# Tuning a nanobody against a bacterial KOW domain-containing protein

A tyrosine, part greasy ring and part hydrogen-bonding hydroxyl, sits on a strand of this target, a bacterial KOW domain-containing protein. The surrounding site combines helices, strands and loops, and the binder was a nanobody. All structures and binding outcomes here were predicted by modeling, not measured.

Target sequence: MYLIHAAPKKIKLILNILKKVEELKVYETKLPDYLFVNVDPSRFLPEEFVTAARIEYFKGSYTTFLKDAGRISELIKKEIYPPGTPVRIVGGRYEGFSGIVKGMSGEKYNVEVSVWGAILRAECPPSEVKKTEARF

Starting nanobody: QVQLQESGGGLVQPGGSLRLSCAASGFFFSIVDMRWYRQAPGEEREFVAFISSWGGTTNYADSVKGRFTISRDNGKNTLYLQMNSLKPEDTAVYFCVAEFYGRIFSWGQGTQVTVSS

Predicted structure:
């Protein structure tokens, strides 16, 4: 498949042109700056759109793209605590202790947890940590 | 699952060079904007560099401009930071960061860079 990435206004114009081309199957996304087509769209577009857009062969499937984009879109709705964020552990083995986010491993936080004067490293899913220093 | 894995950190003398890599998996790398951040002990994290999903737009913090180069290989799902003319003030943990529509959705685990004589 071919990915078309451009400014949302350009995507609307490109979509209007490509929808009239019988040889093309256009796959709309919920993302305002992306379209997919089954064949290379470059020969069906005015050159000004070809040069203003990113048009590339997309190796993945359209279905897999939608699933992945949908998952990322849900992830960006949630607050991600950056390294250095003070947290309280609100679930799991270290529930009730305080810690500092040190980064992420996969989708879990790496947390430096303070346990009765000892410093421990823990991997905590986001559901088990809560930011404690909101303003500073 | 989304994963960012940094590598290439280490100990280097002032004036030296390092190349950091960030291997990405669990998402389509080519649709995601990428950043490098760093954090020294006792300091707030600092923006280092940005690269757009298609690689055509880059931006740097003033403190690293002209010395550091961000790049990406969308075929290998890898982000890079070439760091030249390293200074002791560049000592930090370096994080790769994934961003979609201006919103961060993942941080790496970090890689330590230490610049010391």
């Amino acid at each position: 498949m071919y990915l078309i990435h451009a400014a949302p206004k350009k995507i609307k114009l490109i979509l209007n042109i490509l929808k009239k081309v019988e040889e093309l199957k256009v796959y709309e996304t919920k993302l305002p700056d992306y379209l997919f087509v089954n064949v290379d769209p470059s020969r069906f577009l005015p050159e000004e759109f070809v040069t203003a857009a990113r048009i590339e062969y997309f190796k993945g499937s359209y279905t897999t793209f939608l699933k992945d984009a949908g998952r990322i879109s849900e992830l960006i709705k949630k607050e991600i605590y950056p390294p250095g964020t003070p947290v309280r552990i609100v679930g799991g083995r270290y529930e009730g202790f305080s810690g500092i986010v040190k980064g992420m491993s996969g989708e879990k936080y790496n947390v430096e947890v303070s346990v009765w004067g000892a410093i421990l490293r823990a991997e905590c899913p986001p559901s088990e940590v809560k930011k404690t220093e909101a303003r500073f | 699952q989304v994963q960012l894995q940094e590598s290439g950190g280490g100990l280097v003398q002032p004036g030296g060079s390092l190349r950091l890599s960030c291997a990405a998996s669990g998402f389509f790398f080519s649709i995601v904007d990428m950043r490098w951040y760093r954090q020294a002990p006792g300091e707030e994290r600092e923006f280092v560099a940005f690269i757009s999903s298609w690689g055509g737009t880059t931006n740097y913090a003033d403190s690293v401009k002209g010395r550091f180069t961000i790049s990406r290989d969308n075929g290998k799902n890898t982000l890079y930071l070439q760091m030249n003319s390293l200074k002791p003030e560049d000592t930090a943990v370096y994080f790769c960061v994934a961003e979609f529509y201006g919103r961060i959705f993942s941080w790496g685990q970090g890689t330590q860079v230490t610049v010391s004589s």

Numbering is sequential along each chain, without an antibody numbering scheme. Mutations always belong to the binder. Each variant was built on and compared with the best design so far, called the reference, which began as the starting nanobody.

## 1. S53M

With S53M, the complex seemed more loosely bound in the model. In CDR2, Ser53 had only grazed the target's His5, Tyr34 and Arg54. Methionine packed against His5 and the binder's Val2 gained packing on target Glu107, but the binder's Ile31 lost Tyr34. The longer side chain may have disturbed the fit nearby.

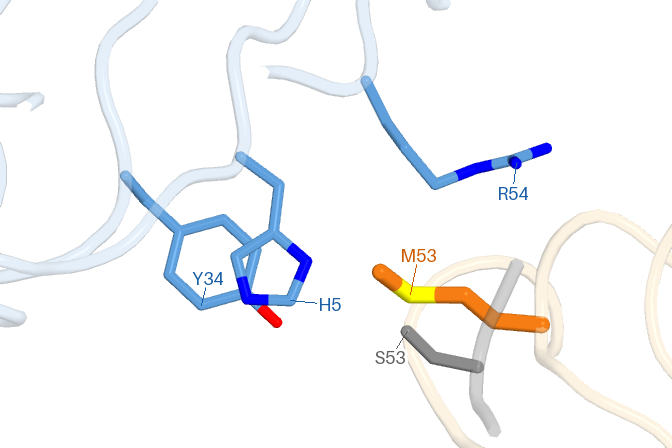
S53M near target His5, Tyr34 and Arg54, with the old side chain gray, the new one orange and target residues blue. Throughout, dashed lines are the polar contacts of just the one model drawn; the description keeps to bonds found in a majority of the models.

## 2. I31V

The predicted outcome of I31V was no real change in binding. In CDR1, valine kept isoleucine's packing against the target's Tyr34 and Phe65 and added a backbone hydrogen bond to Tyr34. Either branched hydrophobe apparently suited these rings, and the reference stayed.

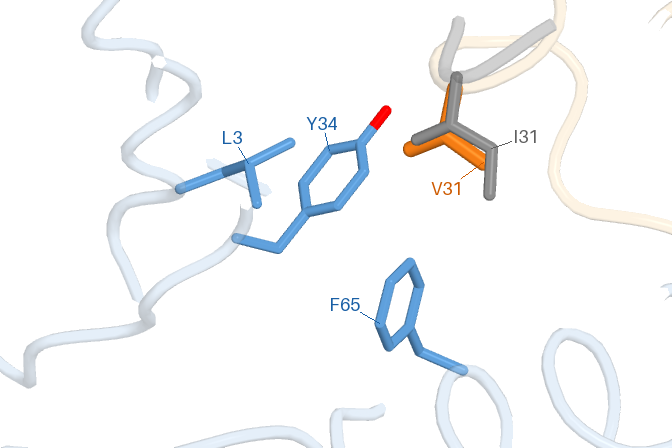
I31V beside target Leu3, Tyr34 and Phe65.

## 3. Y101W/R103L

The Y101W/R103L variant was predicted to bind far less tightly than the reference. In CDR3, Tyr101 had touched target Leu31 and hydrogen-bonded to Asp33, while Arg103 had packed on target Ile76 and bonded to its backbone. The variant had no reliable pose, so neither mutation could be singled out.

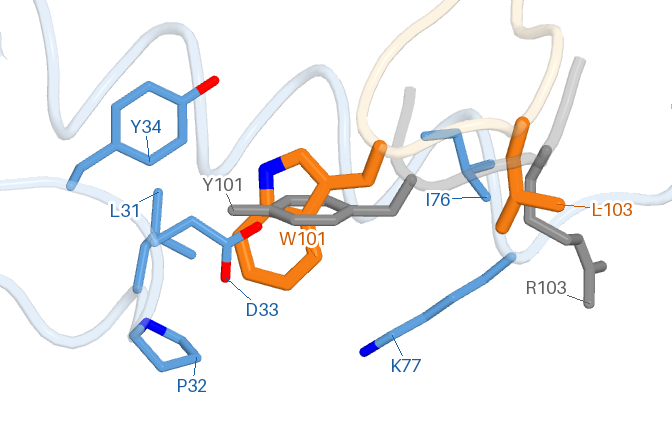
Y101W/R103L with target Leu31, Asp33 and Ile76.

## 4. F27R/F100R/F105W

With F27R/F100R/F105W made together, binding was expected to be much poorer. Phe27 in CDR1 and Phe100 and Phe105 in CDR3 had all rested on Ile72 of a target helix, the latter two also reaching Ile76. No dependable pose emerged. Two charges and a larger ring plausibly suited this greasy surface badly.

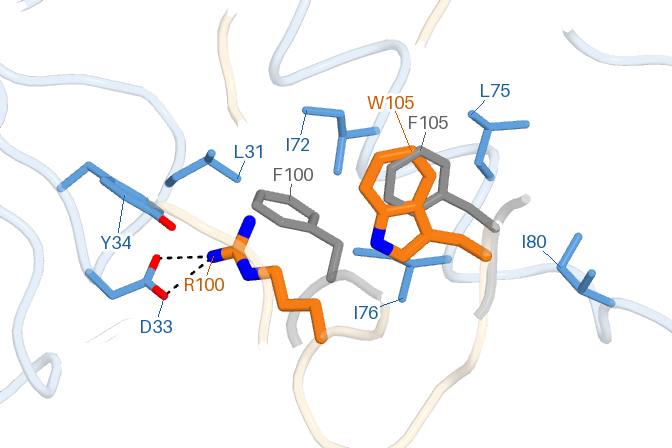
F100R and F105W near target Leu31, Ile72, Leu75 and Ile76.

## 5. F105Y

The F105Y variant probably bound far worse, according to the model. Phe105 had lain against the target's Ile72, Leu75 and Ile76, and one added hydroxyl was enough to leave the pose uncertain. These aliphatic side chains offer no hydrogen-bond partner, which suggests a poor home for a polar group.

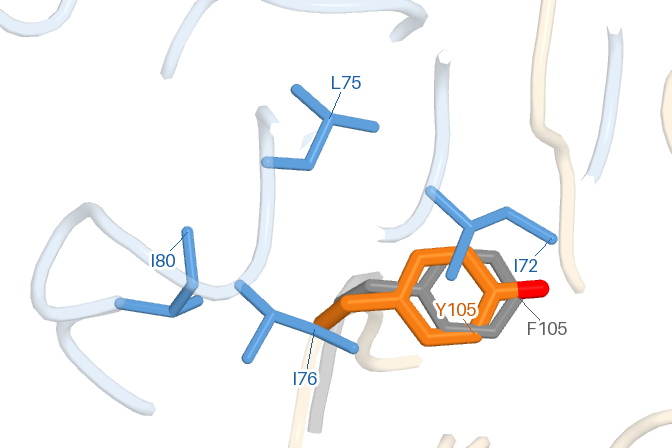
F105Y beside target Ile72, Leu75 and Ile76.

## 6. R103K

For R103K, the predicted binding verdict was favorable. Lysine kept this CDR3 position's positive charge and its packing on target Ile76, but gave up arginine's hydrogen bond to the Ile76 backbone. That bond was evidently dispensable, though the contacts did not explain the gain. This variant became the reference.

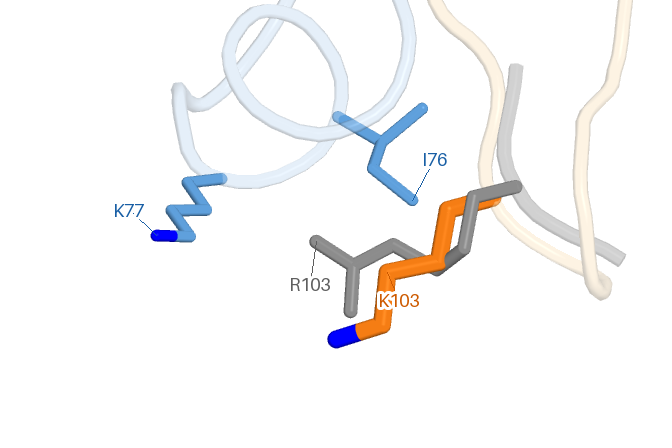
R103K next to target Ile76 and Lys77.

## 7. F28K/F100Y/F105Y

With F28K/F100Y/F105Y, the modeled complex seemed much more loosely bound. In CDR1, Phe28 had packed on the target's Phe58, Thr64, Phe65 and Asp68, while the CDR3 rings had covered Ile72 and Ile76. The variant could not be placed with confidence. F105Y had done similar damage alone, so little could be learned about the other two mutations.

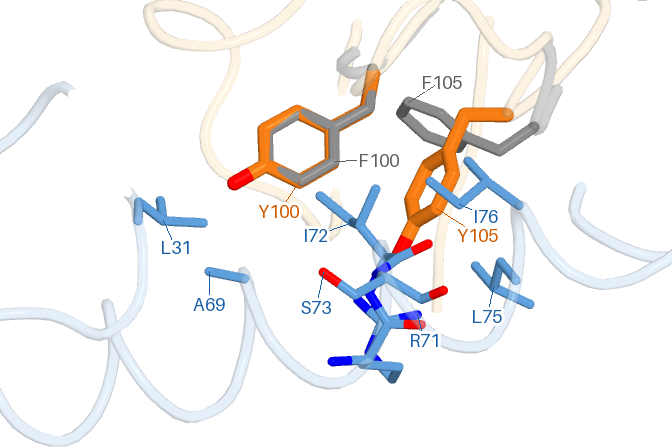
F100Y and F105Y near target Leu31, Ile72, Leu75 and Ile76, with the variant laid onto the earlier design's pose.

## 8. Y101P

The computed outcome of Y101P was a large loss of binding. Tyr101 had packed along the target loop of Leu31, Pro32 and Asp33 and hydrogen-bonded to Asp33, whereas proline merely brushed Ile76. The binder's Phe100 also lost Ile76, although its Phe28 gained target Gly60. Proline restricts the backbone and may have reshaped CDR3.

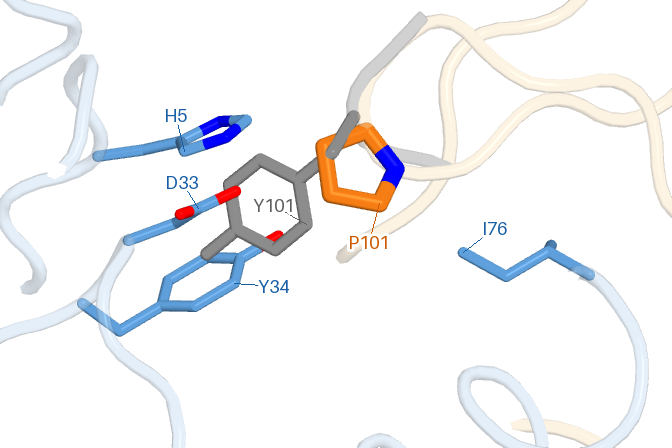
Y101P with target Asp33, Tyr34 and Ile76, the old binder laid onto the new pose.

## 9. F28L/Y101R

The F28L/Y101R variant was predicted to bind about as tightly as the reference. Leu28 kept the target's Phe58, Phe65 and Asp68, dropped Thr64 and added a backbone hydrogen bond to Asp68. Arg101 kept target Leu31, dropped Pro32 and replaced tyrosine's hydrogen bond to Asp33 with a salt bridge. The binder's Ile31 lost target Tyr34. Gains and losses may have canceled, and the pair was not adopted.

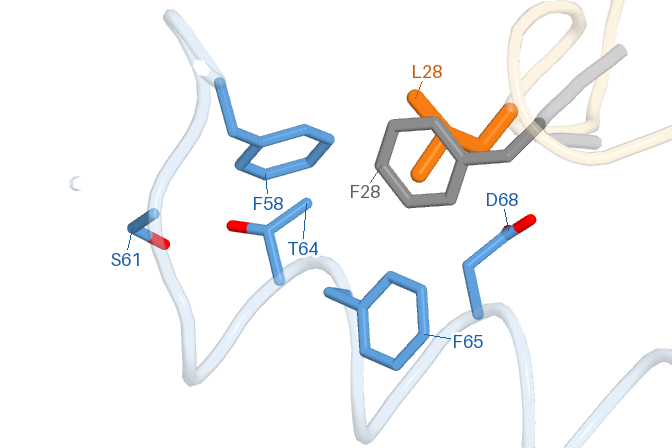
F28L among target Phe58, Thr64, Phe65 and Asp68.

## 10. F27K

Once F27K was made, predicted binding was far poorer. Phe27 had packed on target Ile72, but lysine scarcely reached Asp68. The binder's Ile31 picked up Ile72, while its Phe28 lost target Phe58 and Thr64 and its Val2 lost a backbone hydrogen bond to Glu107. Such scattered changes suggest that the ring had helped hold CDR1 in shape.

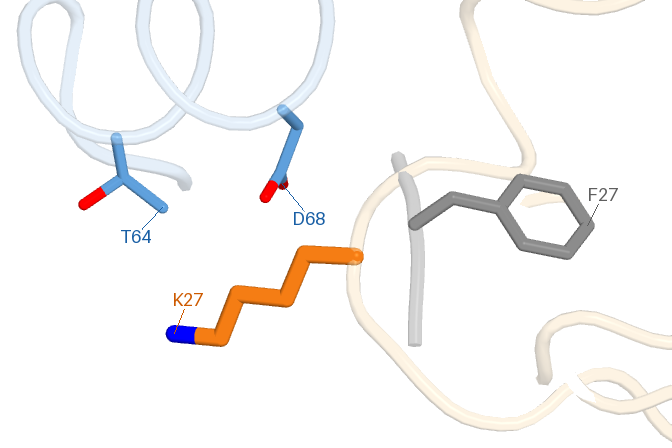
F27K near target Thr64 and Asp68, the old binder laid onto the new pose.

## 11. I31V/F100Y/Y101R

The I31V/F100Y/Y101R variant probably bound better, by the model's estimate. Tyr100 kept phenylalanine's contacts with the target's Leu31, Ile72 and Ile76, added Pro32 and Asp33, and took over the hydrogen bond to Asp33. Arg101 left Leu31 and Asp33 to lie against target Pro8 and Pro32. Val31 retained Tyr34 and Phe65 and exchanged target Ala69 for Leu31.

Elsewhere, the binder's Trp54 gained a hydrogen bond to target Tyr34, its Phe28 lost Thr64, and its Gln109 lost a hydrogen bond to Ser105. Tyrosine plausibly suited position 100 by joining a greasy surface to an acidic partner, but this variant did not isolate its effect. All three mutations entered the reference.

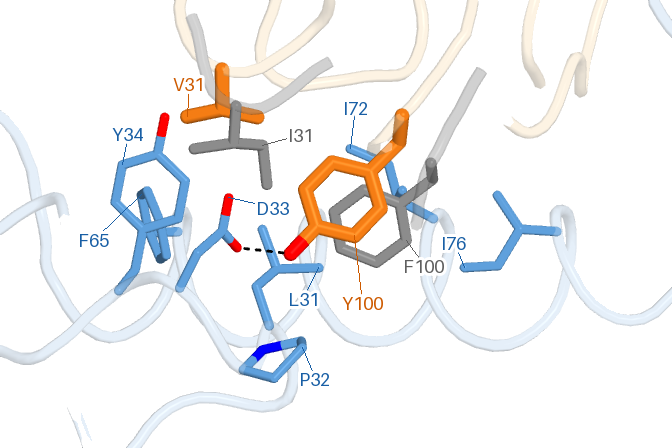
F100Y and I31V with target Leu31, Asp33, Tyr34, Phe65 and Ile72.

## 12. F28A/R101D/F105K

For F28A/R101D/F105K, the predicted verdict was strongly unfavorable. The mutations removed a ring from target Phe58 and Phe65, put an acid near target Asp33, and brought a charge to the target's Ile72, Leu75 and Ile76. Any of these could have hurt, and there was no trustworthy pose to distinguish them.

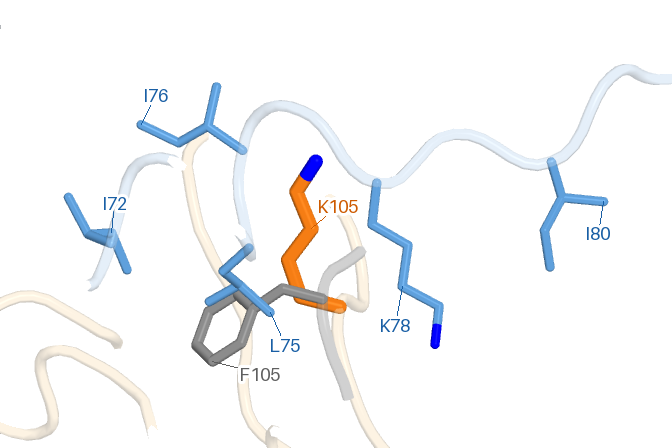
F105K beside target Ile72, Leu75 and Ile76.

## 13. G26L/F27Y/F105E

With G26L/F27Y/F105E, the complex seemed far more loosely bound in the prediction. Gly26 in CDR1 had lightly touched the target's Asp68 and Arg71, and both phenylalanines had packed on Ile72. The pose was again unresolved. Glutamate on a hydrophobic helix face was a likely liability, though either CDR1 change could have contributed.

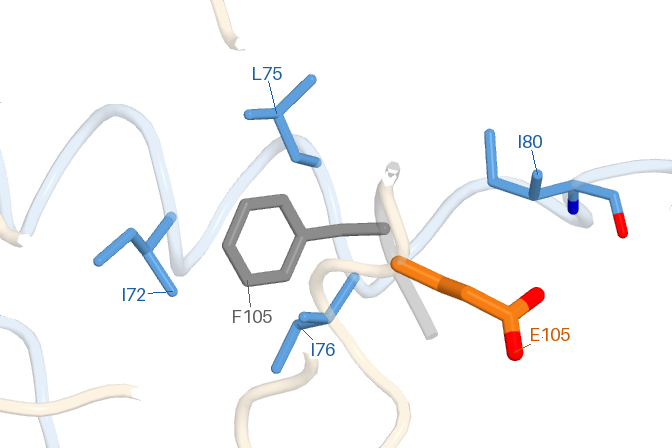
F105E near target Ile72, Leu75 and Ile76, with the variant laid onto the earlier design's pose.

## 14. Y100V/R101Y

The modeled outcome of Y100V/R101Y was a steep loss of binding. Val100 reached only target Ile72, giving up Leu31, Pro32, Asp33 and Ile76, and the binder's Trp54 lost its hydrogen bond to Tyr34. Tyr101 touched the same target prolines as arginine had, so the shortened side chain at 100 was the likelier cause.

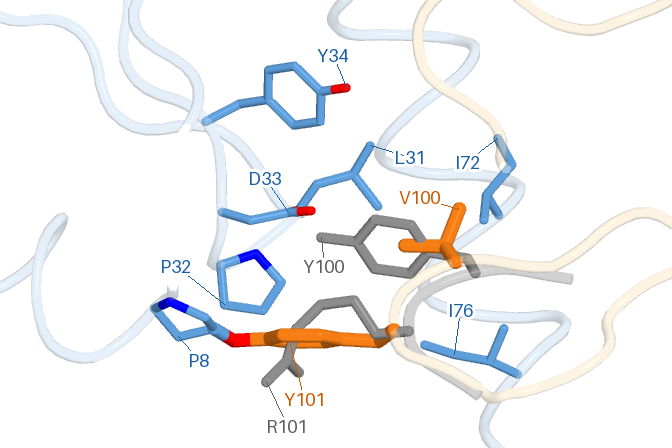
Y100V/R101Y with target Pro8, Pro32, Asp33 and Ile72.

## 15. Y100K

The Y100K variant was computed to bind much less tightly than the reference. Lysine formed a salt bridge with target Asp33 and still touched Leu31 and Ile72, but lost Pro32 and Ile76. Pairing charges apparently could not replace the broad packing of an aromatic ring.

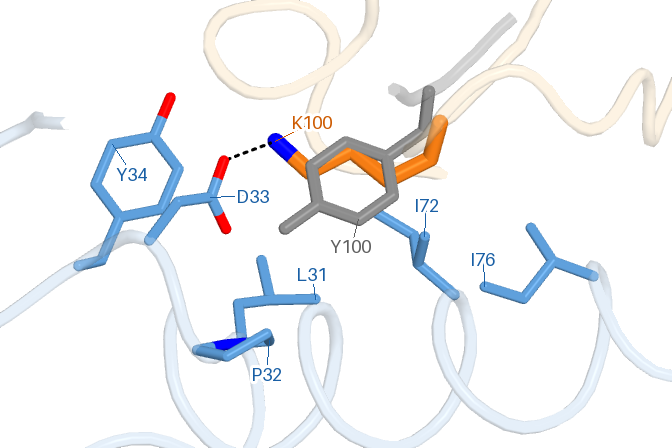
Y100K among target Leu31, Pro32, Asp33, Ile72 and Ile76.

## 16. R101L

With R101L in place, binding was expected to be comparable. Leucine packed against the target's Pro8 and Pro32 just as arginine had, suggesting that this contact relied on the hydrocarbon part of the side chain and not its charge. The reference kept Arg101.

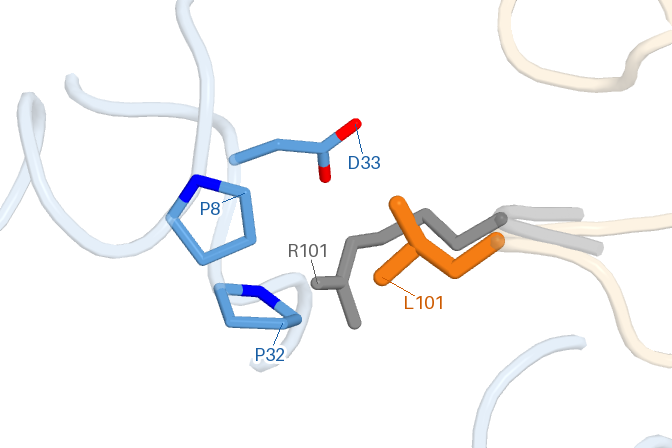
R101L beside target Pro8, Pro32 and Asp33.

## 17. F28L/S30W

The F28L/S30W variant was predicted to bind better. In CDR1, Ser30 had no consistent target contact, whereas Trp30 packed against the target's Leu3, Tyr34, Phe58 and Phe65. Leu28 kept Phe65, left Phe58 and touched Asp68. The binder's Phe27 and Phe105 both lost target Ile72. The large indole probably suited the aromatic patch, perhaps with room freed by the smaller leucine, but the two were not separated here. Both were carried forward.

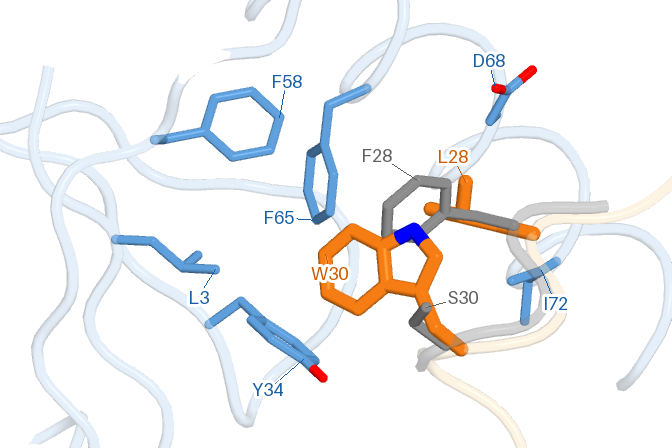
F28L/S30W with target Leu3, Tyr34, Phe58, Phe65 and Asp68.

## What this target wants from a binder

The best design was that of variant 17, which differed from the start by F28L/S30W/I31V/F100Y/Y101R/R103K. It had a confidently modeled interface and was predicted to bind far better than the starting nanobody.

Final nanobody: QVQLQESGGGLVQPGGSLRLSCAASGFLFWVVDMRWYRQAPGEEREFVAFISSWGGTTNYADSVKGRFTISRDNGKNTLYLQMNSLKPEDTAVYFCVAEYRGKIFSWGQGTQVTVSS

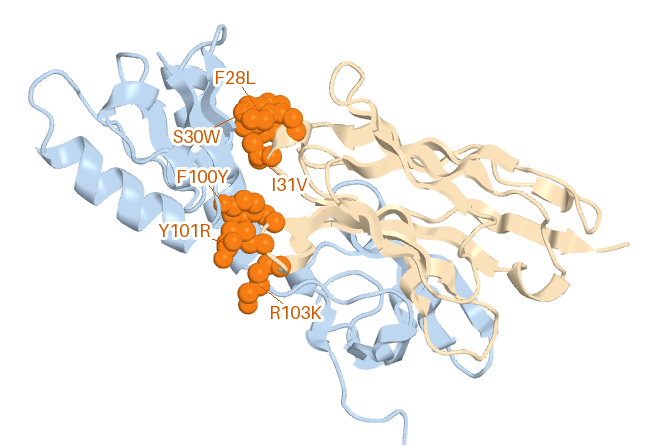
The final complex, with the target pale blue, the binder pale orange and side chains that differ from the start as orange spheres.

The predictions favored hydrophobic cover for two target patches. Around the target's Tyr34, Phe58 and Phe65, that came from the binder's Leu28 and Trp30 together, with a branched hydrophobe at 31. On the target helix, it came from Phe105 against Leu75 and Ile76, and from Tyr100, which spanned Ile72, Ile76 and the Asp33 loop. Lysine was preferred to arginine at binder position 103, while 101 accepted arginine or leucine once Tyr100 was present.

The binder's Trp54 hydrogen-bonded to target His5 and Tyr34. Its framework also contributed, with Trp107 on target Pro82, Pro83 and Met104, and Gly108 and Gln109 bonding backbone to backbone with Met104. None of these positions was varied.

The predictions argued against lysine at binder positions 27 or 100, methionine at 53, proline at 101, and probably a small side chain at 100. They also favored leaving Phe105 alone, since every variant that replaced it lost a reliable pose, even when the only change was one added hydroxyl.